# Tuning a minibinder for a pentapeptide repeat protein

The target is a pentapeptide repeat-containing protein from Nocardia jinanensis.

Target sequence: MLLSGSGLDFTNSDLSGLDLLGAELSEAILTDVKLIGTDLYTAWLTAADIRRADLSGADLRKVQGRGCHAQHAVFHGADL

Starting binder: DREELMKLIMEKVAELEAKLKAGASEKEMMAAIDKAKEELLKEVEPEFKKSVEKWAKFAKIVFKKLVELLNQ

The two are predicted to dock like this:
Amino acid sequence: MLLSGSGLDFTNSDLSGLDLLGAELSEAILTDVKLIGTDLYTAWLTAADIRRADLSGADLRKVQGRGCHAQHAVFHGADL
Amino acid sequence: DREELMKLIMEKVAELEAKLKAGASEKEMMAAIDKAKEELLKEVEPEFKKSVEKWAKFAKIVFKKLVELLNQ
Repeated sequence: MLLSGSGLDFTNSDLSGLDLLGAELSEAILTDVKLIGTDLYTAWLTAADIRRADLSGADLRKVQGRGCHAQHAVFHGADL
Repeated sequence: DREELMKLIMEKVAELEAKLKAGASEKEMMAAIDKAKEELLKEVEPEFKKSVEKWAKFAKIVFKKLVELLNQ
């Protein structure tokens, strides 16, 4: 496991362009977060709240997203 | 290779988590992250240097939040 932000509140944060490779973000609050072009390869988003997050252009390959809340999240050009 | 990058980062994360558990302040954690970043930059192939910089920025955000929680 790489960095763990499990359960942390990132509301309104700008994490765009950062490298979150393998990050443990289960149950994290990521509402309204900017994740534009962010590397999330193999990250854990189980039960995370990504409502209204902007994941445009993010690398989401192999992400574990079971049970996440994604209403109104944006994924334009994201890699799945 | 990305797997080698992940392995090197995991070692630094373990060191940073140990410092946090030992009661390091926010300033001490930021300095430890900068040191970890500089050590990684010496070890990685040129194509991964940007990834190390981007990782270090995220690590600072995470550890700042963790220190804040421990102070509540």

All structures and outcomes here come from comparing computer predictions of the interface, and none is measured.

## Trial 1: M10K

Q: True or false: the M10K variant is predicted to outperform the starting binder.

A: False, the two tie, and M10K is dropped. On the binder's first helix, methionine and lysine both rest against target L2, so lysine's hydrocarbon stem probably serves as a stand-in.

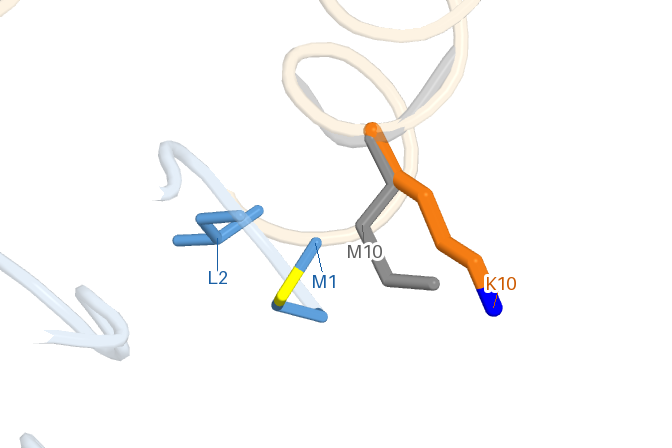
M10K near target M1 and L2, with the old side chain gray, the new one orange and target residues blue. These views use one predicted model apiece and draw its polar contacts as dashes; the text follows the consensus of the predictions, so the two can differ.

## Trial 2: K54N+V62W

Q: Does K54N+V62W strengthen the binder's modelled hold on the target?

A: No, predicted binding gets weaker, so the starting design stays. On the binder's third helix, K54 lies against target L18 and D19, while V62 grazes target S4, L8 and F10. The variant cannot be placed reliably, leaving no new contacts to interpret.

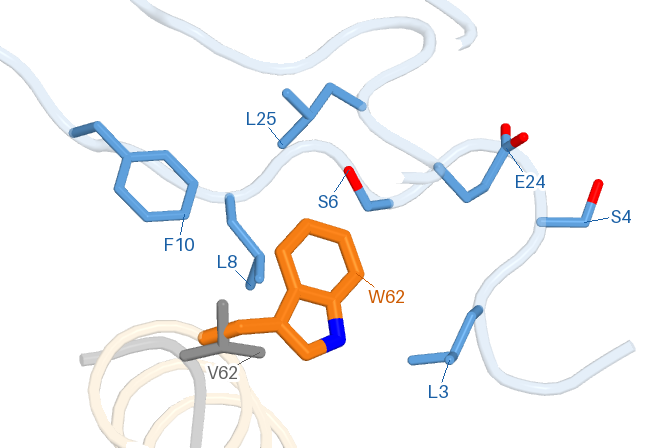
V62W among target L3, S4, L8 and F10.

## Trial 3: I9R

Q: I9R: keep or toss, going by predicted binding?

A: Keep; it improves, making this the running best. Isoleucine on the first helix touches target L2. Arginine instead forms a salt bridge with target D19 and leans on target L21, suggesting that a long, positive side chain suits this acidic spot.

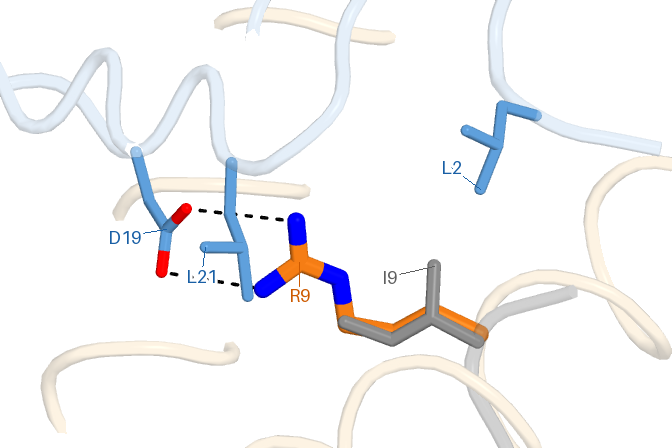
I9R with target L2, D19 and L21.

## Trial 4: K57E+L66K

Q: Any binding benefit from K57E+L66K?

A: Yes, a predicted benefit, and both third-helix substitutions carry forward. Binder position 57 touches target L18 with either charge, while position 66 trades a nonpolar contact with target L8 for a hydrogen bond to the backbone of target S4. That bond may help, but the credit belongs to the pair.

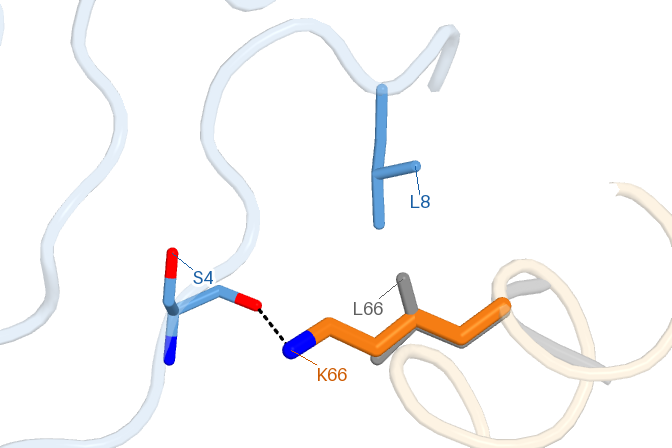
L66K beside target S4 and L8.

## Trial 5: V62W

Q: If V62W is made alone, does predicted binding suffer?

A: Yes, it suffers, so valine stays. In the running best, binder V62 nestles against target L3 and F10. Tryptophan instead meets target L8 and hydrogen-bonds to the backbone of target E24, while the first helix loses contacts with target L2 and L3. The large ring may shift how the binder sits.

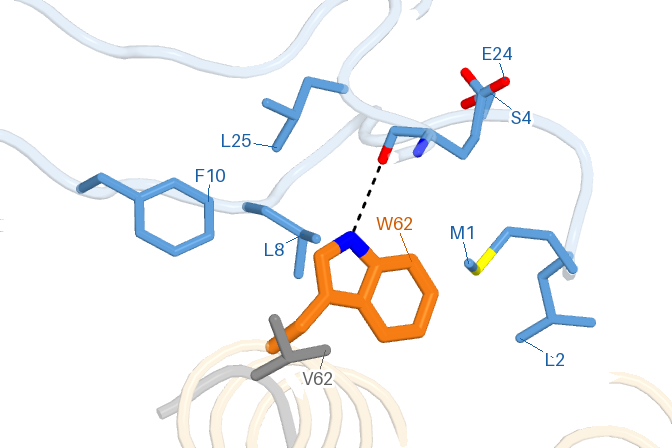
V62W with target L8, F10 and E24.

## Trial 6: K66E

Q: Does K66E do anything to computed binding at all?

A: Yes, it weakens it sharply and is rejected. Lysine can donate a hydrogen bond to the backbone of target S4, whereas glutamate cannot and only skims that loop. Binder F58 and F63 also lose target L3, so the disturbance appears to spread.

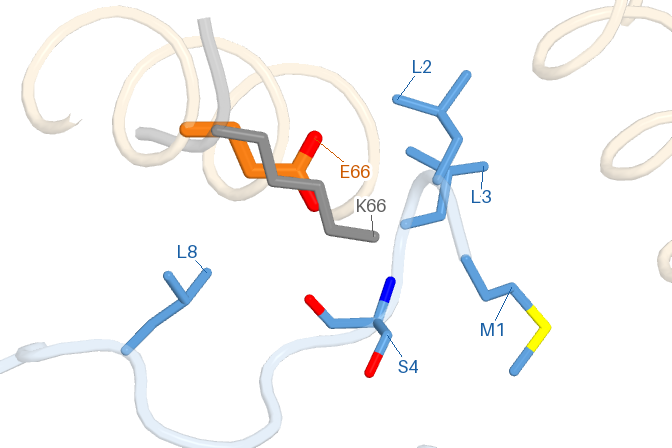
K66E near target L3, S4 and L8.

## Trial 7: R9K

Q: True or false: R9K is expected to bind better than the running best.

A: False, they finish about level, and arginine stays. Lysine preserves the salt bridge to target D19, which suggests that positive charge matters more here than arginine's particular shape.

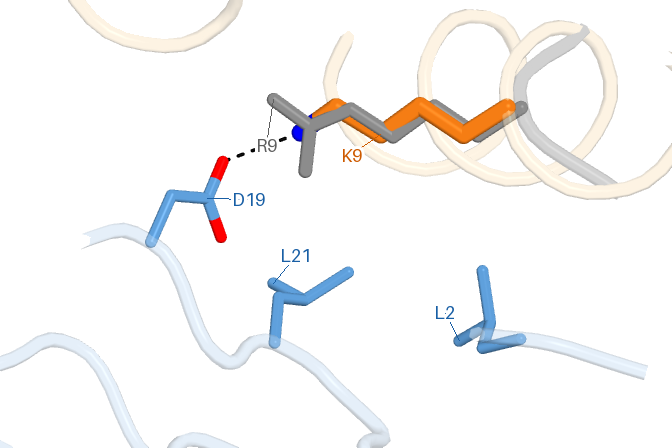
R9K alongside target L2, D19 and L21.

## Trial 8: R2Y+A59P

Q: Does R2Y+A59P tighten the binder's predicted grip?

A: No, it gets much weaker, and both are discarded. Tyrosine keeps binder R2's contact with target L21 but forfeits its salt bridge to target D39. Proline sits more closely against target L3 than alanine does, yet binder F58 loses target L3 and L15. Proline may distort the third helix, though the pairing prevents assigning blame.

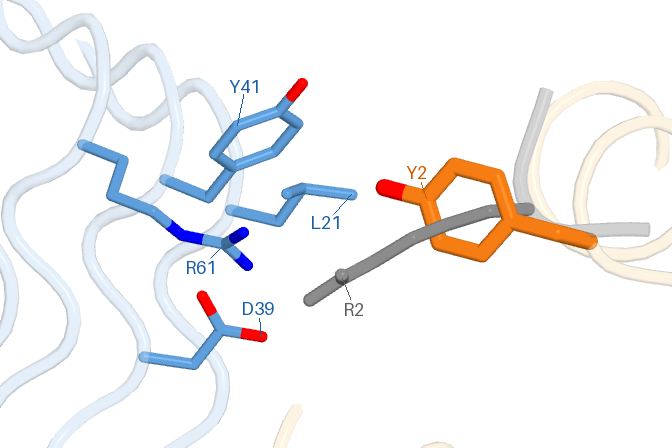
R2Y with target L21, D39, Y41 and R61.

## Trial 9: M6F

Q: M6F: keep or toss, binding-wise?

A: Either. Predicted binding hardly moves, and the running best retains methionine. Both side chains reach from the first helix to target L2 and L21, a nonpolar patch that seems to accept a flexible chain or a ring.

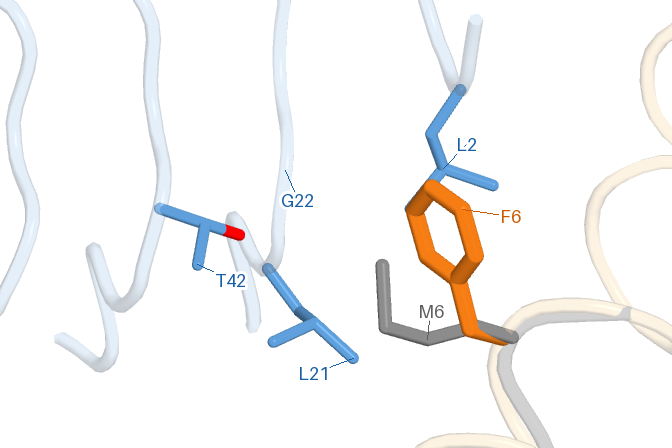
M6F against target L2 and L21.

## Trial 10: K54R+F58K

Q: Is any binding benefit expected from K54R+F58K?

A: None. The pair is a large predicted liability and is dropped. Binder K54 normally meets target L18 and D19, while F58 sits among target L3, F10, L15, L18 and L20. The variant has no trustworthy placement. Putting a charge in that hydrophobic cluster is a likely cause, although F58K is not tested alone.

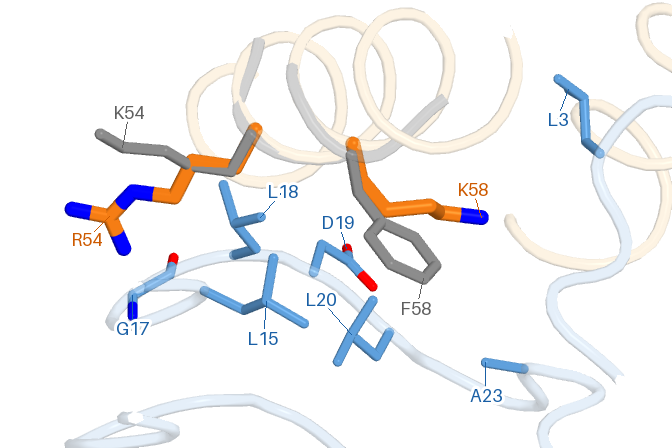
K54R+F58K near target L3, L15, L18, D19 and L20.

## Trial 11: E47K

Q: With E47K, would modelled binding suffer?

A: No, it actually improves, and E47K joins the running best. Neither glutamate nor lysine makes a lasting target contact from this third-helix position, so the contacts do not explain the gain.

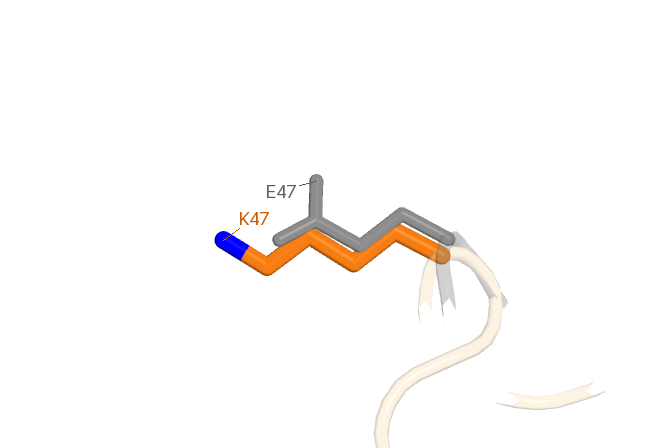
E47K, with no target residue close enough to draw.

## Trial 12: A14D+V62T

Q: Does A14D+V62T change predicted binding at all?

A: Yes, it weakens it greatly, and neither is kept. Binder A14 just brushes target M1, and aspartate finds no stable partner. Threonine loosens binder position 62's fit against target L3 and F10. It is about valine's size, so its polar hydroxyl may be the trouble, but A14D could contribute too.

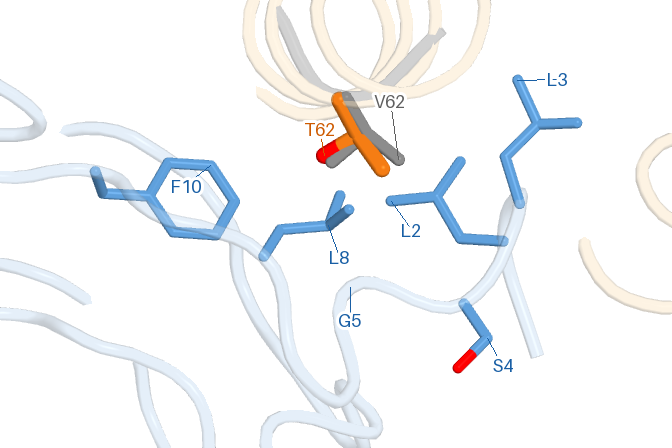
V62T among target L3, S4, L8 and F10.

## Trial 13: F63A+K66R

Q: True or false: F63A+K66R beats the running best in predicted binding.

A: False, it falls far behind and is set aside. Arginine preserves lysine's contacts with target S4 and L8, and binder position 63 only grazes target L3 either way. These local contacts leave the drop unexplained. Elsewhere, binder M10, E17 and F58 lose target L2, M1 and L3 respectively, a shift either substitution might cause.

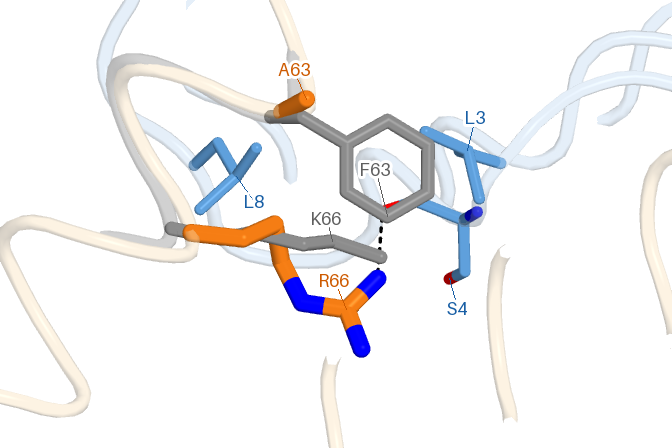
F63A+K66R with target L3, S4 and L8.

## Trial 14: K66Y

Q: Does K66Y strengthen the binder's computed hold?

A: No, it becomes far weaker, so lysine stays. Tyrosine gives up the hydrogen bond to target S4 and scarcely reaches target L8, while binder M10 loses target M1 and L2. As with K66E, the result suggests that lysine helps secure the target's N-terminal loop.

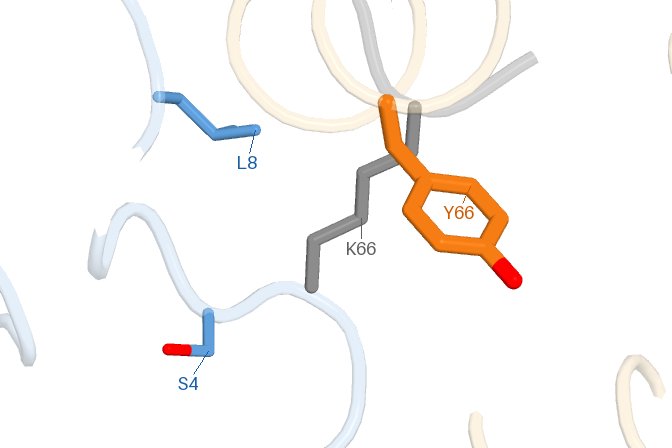
K66Y next to target S4 and L8.

## Trial 15: V13H

Q: V13H: keep or toss for binding?

A: Toss; predicted binding worsens severely. Valine on the first helix fits against target M1 and L3. Histidine touches target L2 and L3 instead, and binder M10 and E17 also let go of target M1. A larger, more polar ring probably fits this nonpolar stretch poorly.

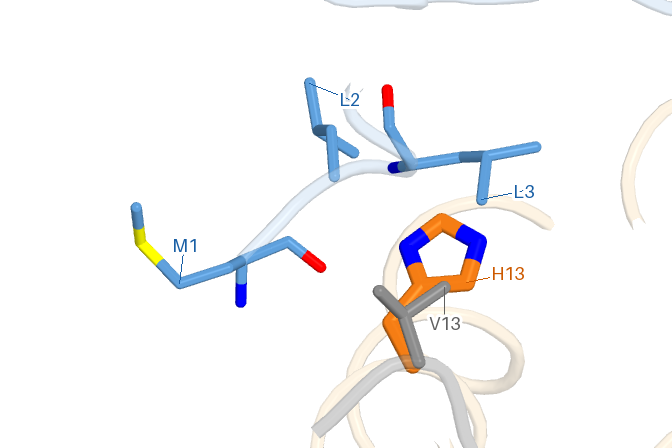
V13H beside target M1, L2 and L3.

## Trial 16: E17P

Q: Any predicted gain in binding from E17P?

A: None. It is a major liability and is left out. Glutamate rests against target M1, whereas proline has no persistent contact, and binder V13 loses target M1 and L3. Proline lacks the backbone hydrogen that helices rely on, so it may deform the first helix.

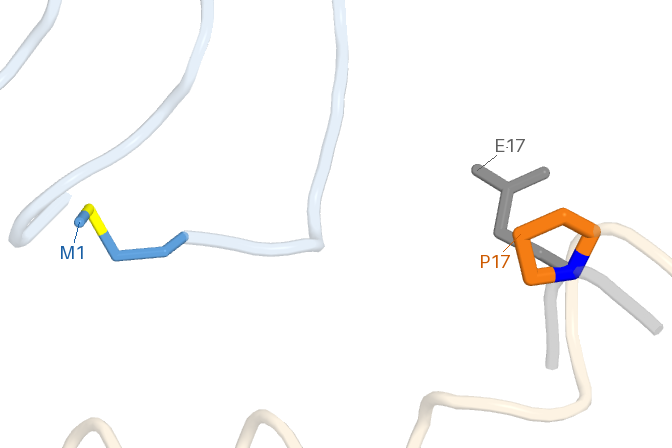
E17P near target M1.

## Trial 17: R2V

Q: If R2V is made, is binding expected to suffer?

A: No, it holds steady, and the running best is unchanged. Binder R2 forms a salt bridge with target D39 and touches target Y41, but also lies near the positive target R61. Valine merely brushes target L21. Lost attraction and relieved repulsion may roughly cancel.

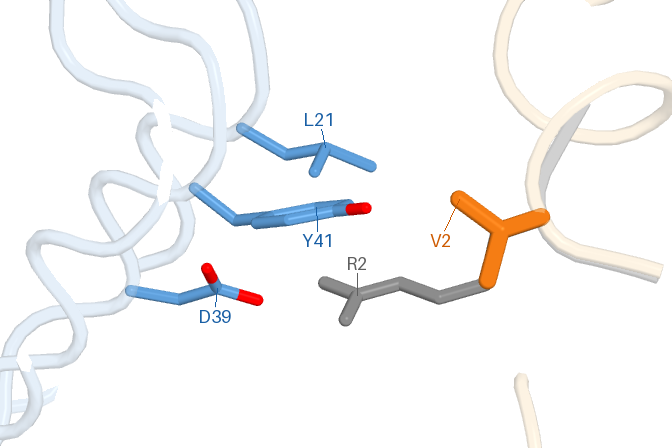
R2V with target L21, D39 and Y41.

## Trial 18: F58W

Q: Does F58W have any effect on modelled binding?

A: Yes, it weakens it drastically, so phenylalanine stays. Tryptophan retains target F10, L15 and L20 and reaches L25, but loses target L3 and L18. The first helix also sheds contacts with target M1 and L2. The bigger ring seems a poor match for the cluster's shape.

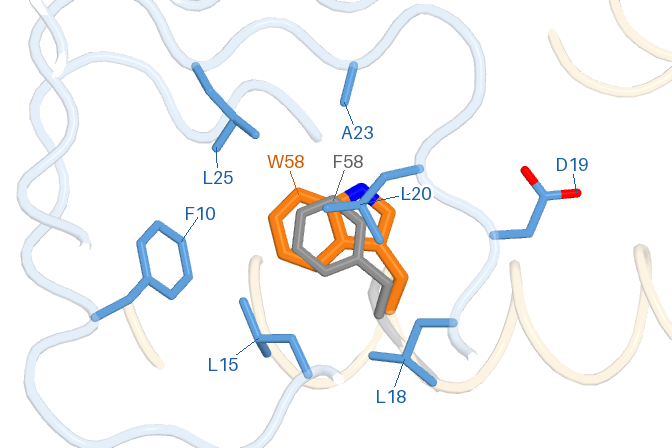
F58W among target F10, L15, L18, L20 and L25.

## The final design

The best design overall is the one from trial 11, I9R+E47K+K57E+L66K. It is predicted to bind far better than the start, with a confidently modelled interface.

Final binder: DREELMKLRMEKVAELEAKLKAGASEKEMMAAIDKAKEELLKEVEPKFKKSVEKWAEFAKIVFKKKVELLNQ

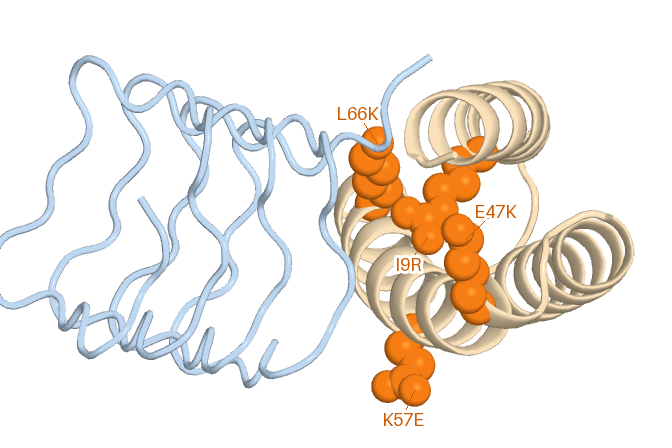
The final complex, with the target pale blue, the binder pale orange and side chains that differ from the start as orange spheres.

## What this target wants

The predictions favor a closely fitted nonpolar face against the target's leucine-rich loops. Binder F58 is central, flanked by I61 against target F10 and L15, and V62 against target L3 and F10. On the first helix, compact V13 meets target M1 and L3. Binder positions 2, 6 and 10 look more forgiving, tolerating valine, phenylalanine and lysine respectively.

Around that face, the predictions favor arginine or lysine at binder position 9 to pair with target D19, and lysine at binder position 66 to reach the backbone of target S4. Lysine is also preferred to glutamate at binder position 47, for reasons the contacts do not reveal.

On the binder, they argue against tryptophan at 58 or 62, histidine at 13, glutamate or tyrosine at 66, and proline at 17. Paired substitutions add more tentative warnings against proline at 59 and against charged or polar side chains at 58 and 62.